The target is an HTH iclR-type domain-containing protein from Burkholderiaceae, and the sequence used here may be a single domain of it.

Target sequence: MNNNHDTRQAVIDALKKTGTPMDAYQVAKATGVSPIQAVRTLTKLTAKGLVRTDGPLGDDNDLSAQFSLVPEPKEGSVG

The site combines a helical surface with a neighbouring loop rich in acidic residues. A 72-residue minibinder covers it, mainly with its second and third helices.

Starting design: SEEEDLRRFREFLDRLGKAKEPVRFVKENLPFVKRVLPKFAMKATEEEEPRYGPAFKILMKALKDIKAEAAQ

The predicted pose of the binder on its target:
Amino acid sequence: MNNNHDTRQAVIDALKKTGTPMDAYQVAKATGVSPIQAVRTLTKLTAKGLVRTDGPLGDDNDLSAQFSLVPEPKEGSVG
Amino acid sequence: SEEEDLRRFREFLDRLGKAKEPVRFVKENLPFVKRVLPKFAMKATEEEEPRYGPAFKILMKALKDIKAEAAQ
């Protein structure tokens, strides 16, 4: 049974393992969830700031874009 | 309205599944698709997934192609 929590973690894991941006279709294939579930999950993660899009069509809802994990905040060290 | 947009999106997916030129069909409706697709994904039920799943795959592939063309 797929639910939002299991799907969320699967998408995050896939993005980590691939190490490169993926579009929603690629995420669905990598995780084994339906394309609709992949889009739903990516939309939620983007809204939470955990995922970002790199698409040249560029808005928060540009689901044709490639998605990647938002990097962890850097430490306060001198840059 | 949101309900009207969702109804139109379901009709769009039905037509997309039968389209001879899916990428062109998506391009003709691109602003609508970009606005409504996330809403559809958030509200789609498990019963709707088998009905619209194949067309949704076509849509995702078409959006990827459109993005690649725009990047060139």

At the start, binder residues F40, A41, F56 and M60 lie against a largely nonpolar patch formed by target A24, Y25, P35, I36 and V39, with polar contacts around the edge. All structures and effects on binding described here come from computation, not experiment. Each round edits the running best, initially the starting design, and is compared with it. Edited positions always belong to the binder.

## Round 1

With K to I at position 57, in helix 3, predicted affinity is essentially unchanged. Lysine and isoleucine both rest against target Y25 and P35, while binder E49 loses a hydrogen bond to target Q37. A more hydrophobic side chain that reaches nothing new appears to offer little, and the edit is not kept.

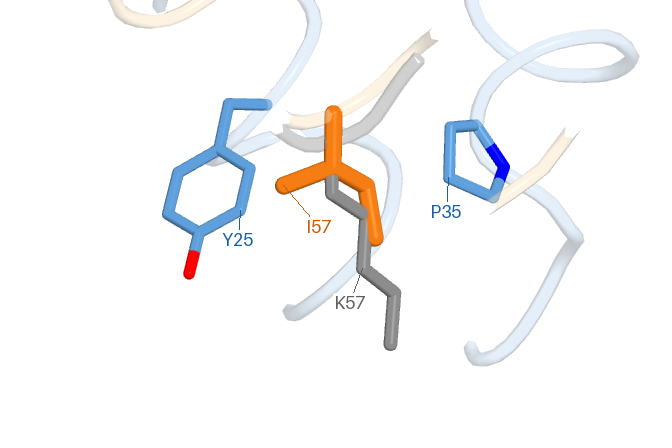
K to I at position 57 beside target Y25 and P35, with the old side chain gray, the new one orange and target residues blue. Dashes in these pictures mark polar contacts in a single prediction; the text counts only contacts that most of the models share.

## Round 2

Changing A to E at position 41, in helix 2, decreases predicted affinity. Alanine fits against target V39 and R40, and its backbone hydrogen-bonds to R40. The variant cannot be placed reliably, but a longer, charged side chain probably fits poorly where the helices approach so closely. Alanine stays.

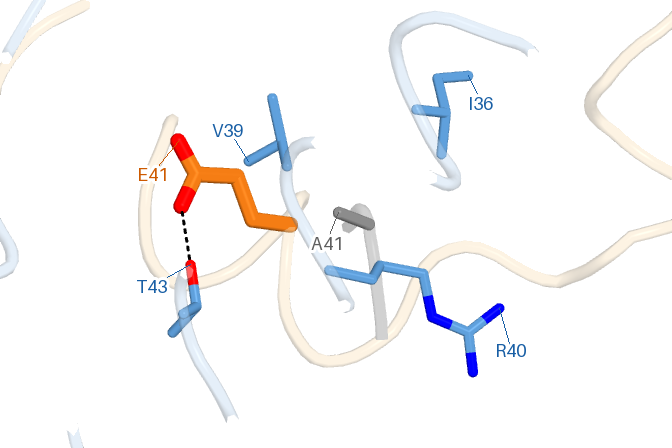
A to E at position 41, with target I36, V39, R40 and T43.

## Round 3

The edit A to D at position 41 is expected to give a far weaker binder. No dependable model of the complex emerges. Aspartate is shorter than glutamate, but it may force a carboxylate into the snug contact that alanine makes with target V39, a cost that nearby target R40 apparently cannot offset. The edit is dropped.

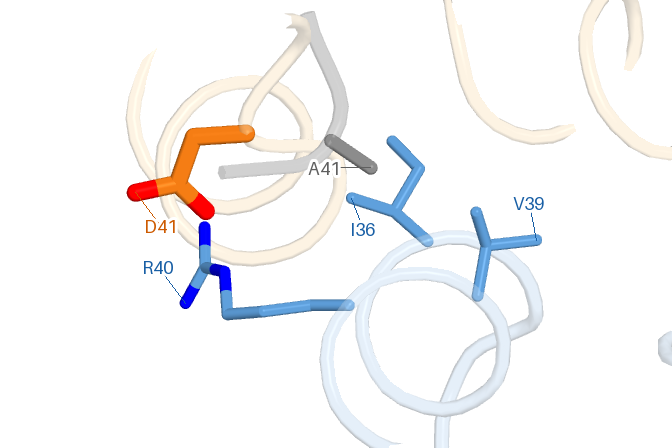
A to D at position 41, laid onto the earlier design's pose beside target I36, V39 and R40.

## Round 4

Two helix 2 edits, L to I at position 37 and M to A at position 42, leave predicted affinity about the same. Isoleucine preserves the contact with target L63. Methionine lies along target R40 and K44, whereas alanine only grazes R40. That packing seems dispensable, at least in this pairing, and neither edit is kept.

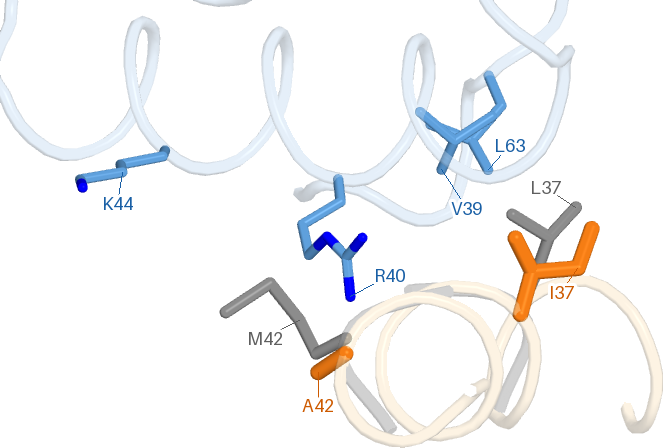
L to I at position 37 and M to A at position 42, with target V39, R40, K44 and L63.

## Round 5

After E to D at position 46, the design is about as likely to bind, by the model. In this binder loop, glutamate has no lasting contact with the target, and aspartate only brushes target Q37. Shortening a peripheral side chain while keeping its charge plausibly matters little, and the running best stands.

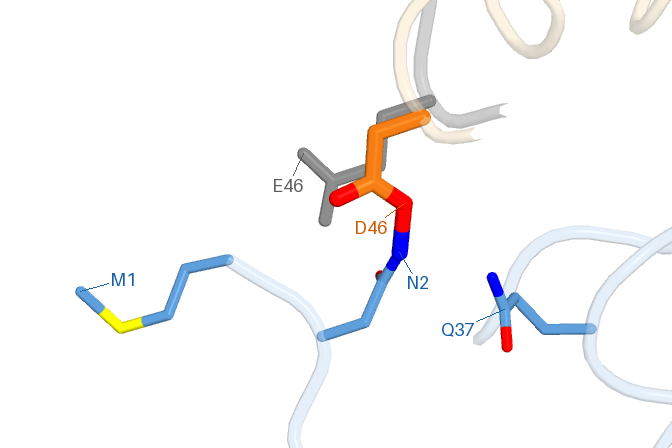
E to D at position 46, with target M1, N2 and Q37.

## Round 6

Combining L to F at position 37 with F to E at position 56 gives what is expected to be a weaker binder. In the running best, L37 meets target L63, and F56 in helix 3 covers target P35, I36 and V39. The variant's placement is uncertain. A charge on that nonpolar patch is a likely cause, although added bulk at position 37 may contribute. Both edits are set aside.

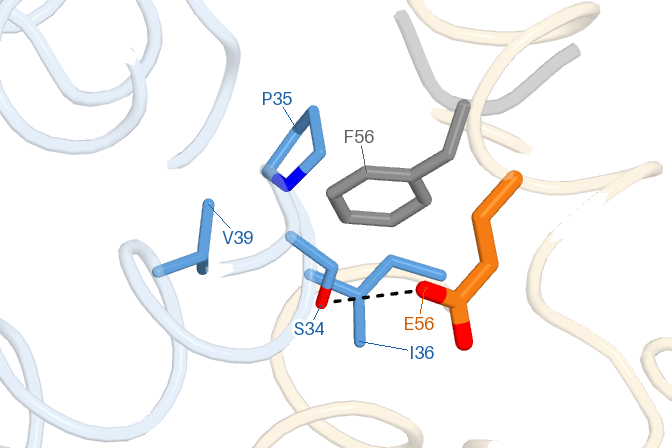
F to E at position 56, with target S34, P35, I36 and V39.

## Round 7

Predicted affinity holds steady with K to R at position 67, in helix 3. Arginine keeps lysine's contact with target S64, reaches target A65 and forms a salt bridge with target D54. The contacts do not explain why these additions bring no gain. Lysine remains.

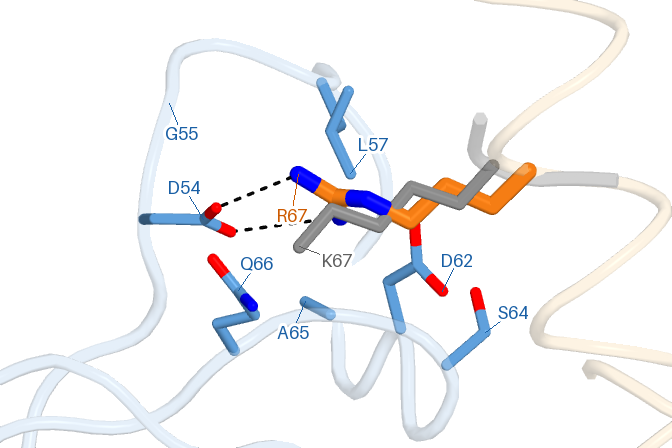
K to R at position 67, with target residues including D54, S64 and A65.

## Round 8

The edit F to M at position 40, in helix 2, makes the design less likely to bind, by the model. Phenylalanine leans on target I36, and the methionine variant has no well-defined bound arrangement. Both residues are hydrophobic, so the broad, rigid ring may cover I36 better than a flexible chain can. Phenylalanine is retained.

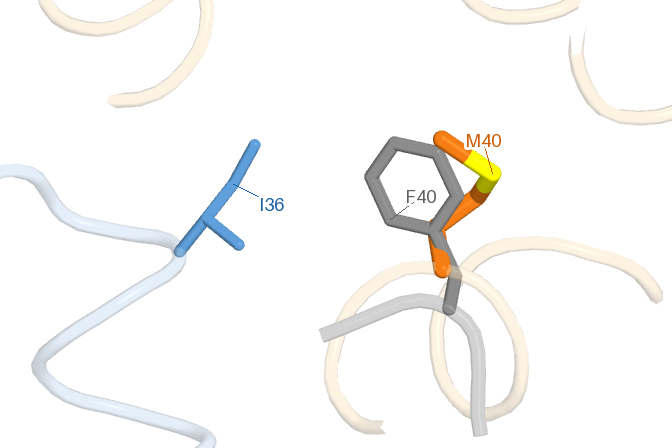
F to M at position 40, next to target I36.

## Round 9

With L to A at position 37 and K to R at position 64, predicted affinity increases. Alanine still touches target L63. In helix 3, arginine keeps lysine's salt bridge to target D23 and adds packing against target D23, Y25 and Q26. Elsewhere, binder K34 gains a salt bridge to target D62, and binder E49 loses its hydrogen bond to target S34. This round alone cannot separate the edits, and both enter the running best.

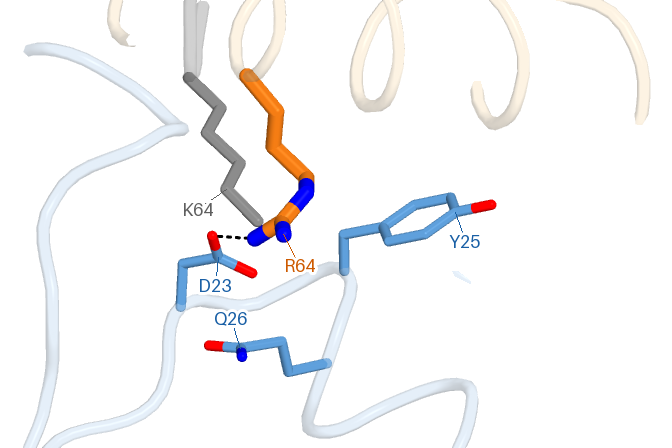
K to R at position 64, with target D23, Y25 and Q26.

## Round 10

Reverting R to K at position 64 decreases predicted affinity. The salt bridge to target D23 survives, but the packing around it disappears. Binder K61 also loses contact with target Y25, and binder K67 loses a hydrogen bond to the backbone of target S64. This isolates a benefit of arginine, probably because its flat guanidinium group supplies packing surface as well as charge. Arginine stays.

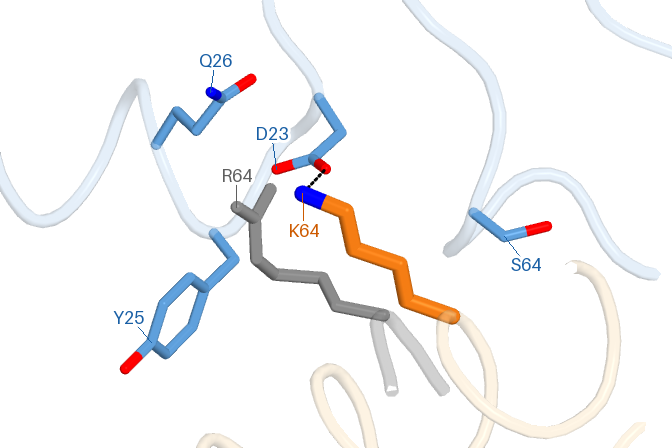
R to K at position 64, with target D23, Y25, Q26 and S64.

## Round 11

Tried on the updated running best, A to D at position 41 makes the design far less likely to bind, by the model. Alanine here touches target V39 and keeps its backbone hydrogen bond to target R40, while the variant finds no reliable position. The repeated result suggests a local intolerance of bulk or negative charge. The edit is discarded.

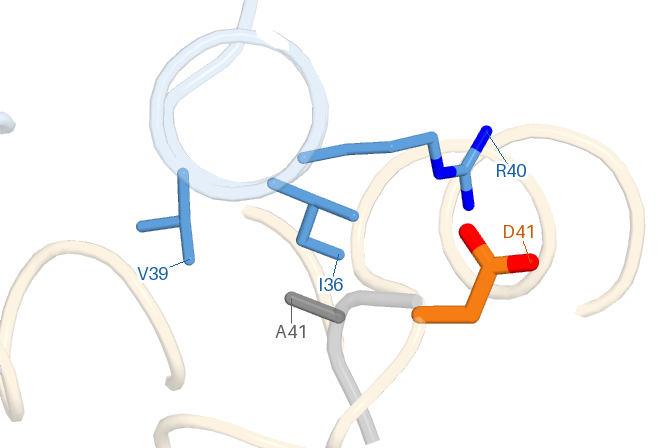
A to D at position 41, overlaid on the earlier design's pose with target I36, V39 and R40.

## Round 12

Together, P to N at position 38, G to R at position 53 and F to Y at position 56 sharply decrease predicted affinity. Beforehand, P38 in helix 2 contacts target L63, G53 in helix 3 skims target I36, and F56 sits among target P35, I36, V39 and L63. The new contacts cannot be assigned with confidence. Arginine might crowd the interface, or tyrosine might bury an unpaired hydroxyl, but no single edit can be blamed. None is kept.

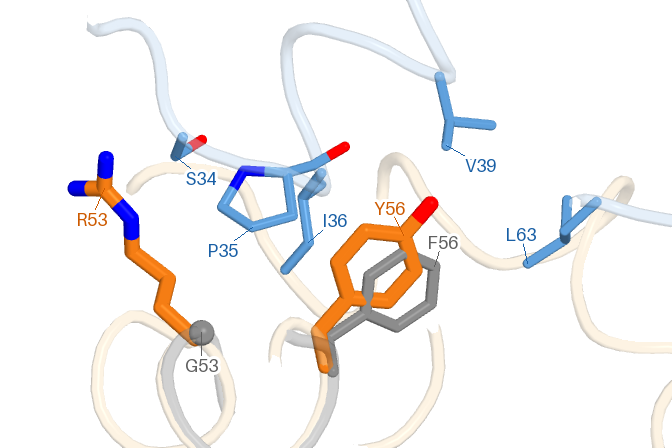
F to Y at position 56 and G to R at position 53, laid onto the earlier design's pose with target S34, P35, I36, V39 and L63.

## Round 13

A variant with P to L at position 38 and M to L at position 60 is expected to be a much weaker binder. Proline contacts target L63, and methionine in helix 3 spans target A24, Y25, P35 and V39. The edited complex is too uncertain to interpret, and the old contacts do not explain so large a loss from two nonpolar replacements. The running best is unchanged.

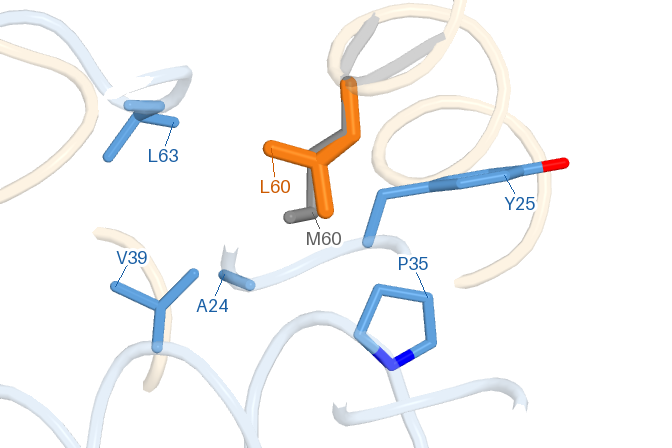
M to L at position 60, superimposed on the earlier design's pose with target A24, Y25, P35, V39 and L63.

## Round 14

Changing A to M at position 37 makes no clear difference to predicted affinity. Unlike alanine, methionine does not stay in touch with target L63. Binder F56 also loses that contact, and the salt bridges from binder K34 and E49 to target D62 and R40 disappear. In possible compensation, binder A41 meets target R40 and binder E49 hydrogen-bonds to target S34. Alanine remains.

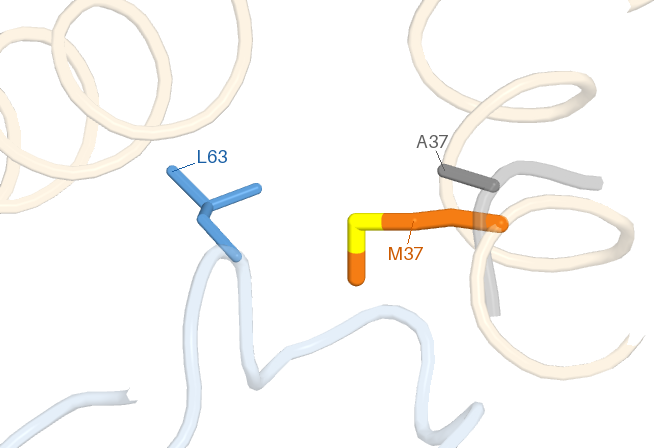
A to M at position 37, with target L63.

## Round 15

The edit K to M at position 57 is expected to give a stronger binder. Methionine retains the contacts with target Y25 and P35 and extends to target A28, although binder F56 loses touch with target V39. Since isoleucine brings no gain in round 1, the benefit probably reflects the reach of an unbranched nonpolar chain more than removal of the charge. The edit is carried forward.

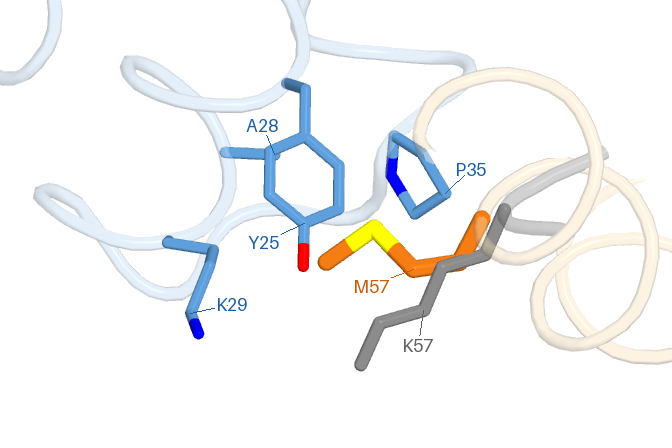
K to M at position 57, with target Y25, A28, K29 and P35.

## Round 16

Predicted affinity increases with M to L at position 60, now made alone. Leucine keeps methionine's contacts with target A24, Y25, P35 and V39 and adds target L63, while binder F56 regains target V39. The branched side chain may better fill the space between the target's helices and loop. The loss in round 13 therefore seems to depend on the accompanying edit or the surrounding sequence. Leucine joins the running best.

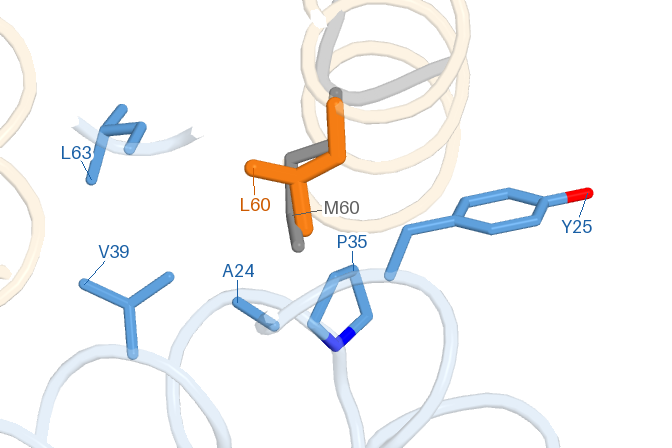
M to L at position 60, with target A24, Y25, P35, V39 and L63.

## Round 17

With K to R at position 34, P to L at position 38 and L to A at position 63, the design is more likely to bind, by the model. In helix 2, lysine only grazes target D60 and N61, whereas arginine lies against target D60 and D62 and forms a salt bridge with D62, complementing the acidic loop. Leucine at position 38 trades proline's faint contacts with target N61 and L63 for packing against target T43 and G58.

In helix 3, position 63 shifts from target L63 to target S64, perhaps making room for binder F56, which now reaches target L63. All three edits are kept, with their individual shares unresolved. The two leucines of round 13 are now both present, suggesting that their effect depends on the rest of the binder.

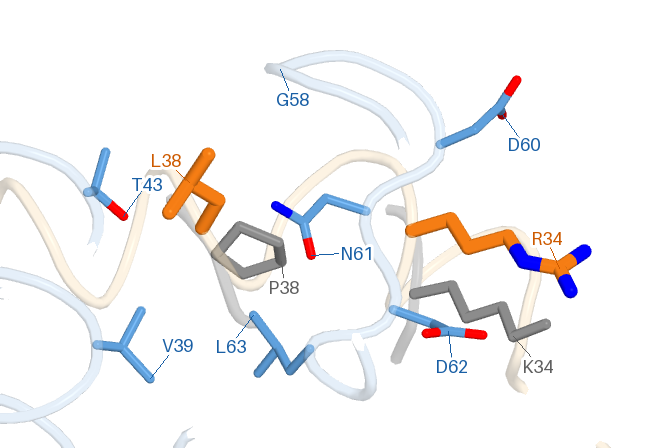
K to R at position 34 and P to L at position 38, with target residues including T43, G58, D60 and D62.

## The resulting design

The design from round 17 is the best overall and is expected to be a far stronger binder than the start. It carries R34, A37, L38, M57, L60, A63 and R64.

Final design: SEEEDLRRFREFLDRLGKAKEPVRFVKENLPFVRRVALKFAMKATEEEEPRYGPAFMILLKAARDIKAEAAQ

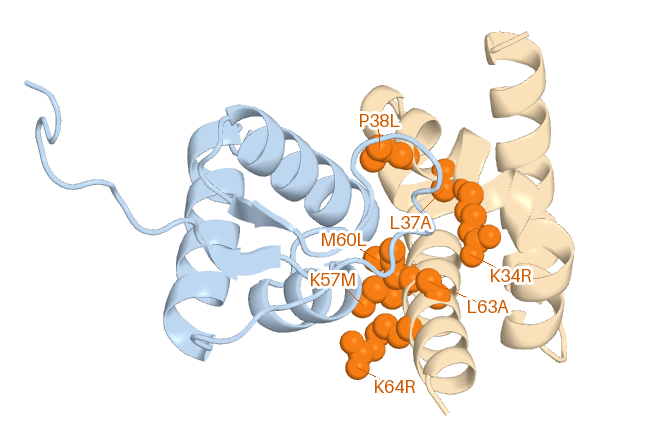
The whole final complex, with the target pale blue, the binder pale orange and side chains that differ from the start as orange spheres.

The predictions favor a closely fitted nonpolar core over target Y25, P35, I36, V39 and L63. On the binder, this means phenylalanine at positions 40 and 56, a long, unbranched methionine at 57 and leucine at 60. Position 41 is best left as alanine among the residues tried, with its backbone hydrogen-bonded to target R40.

At the rim, the predictions favor arginine at binder position 64, where it both pairs with target D23 and lies against target Y25 and Q26. Binder R34, L38 and A63 are supported only as a group. Binder E49 engages target Q37 and R40 but is never varied, while the tested edits at positions 42, 46 and 67 make little difference.

The changes to avoid, by the model, are an acidic residue at position 41, methionine in place of the ring at position 40 and, less certainly, a more polar side chain at position 56, which is tested only alongside other edits.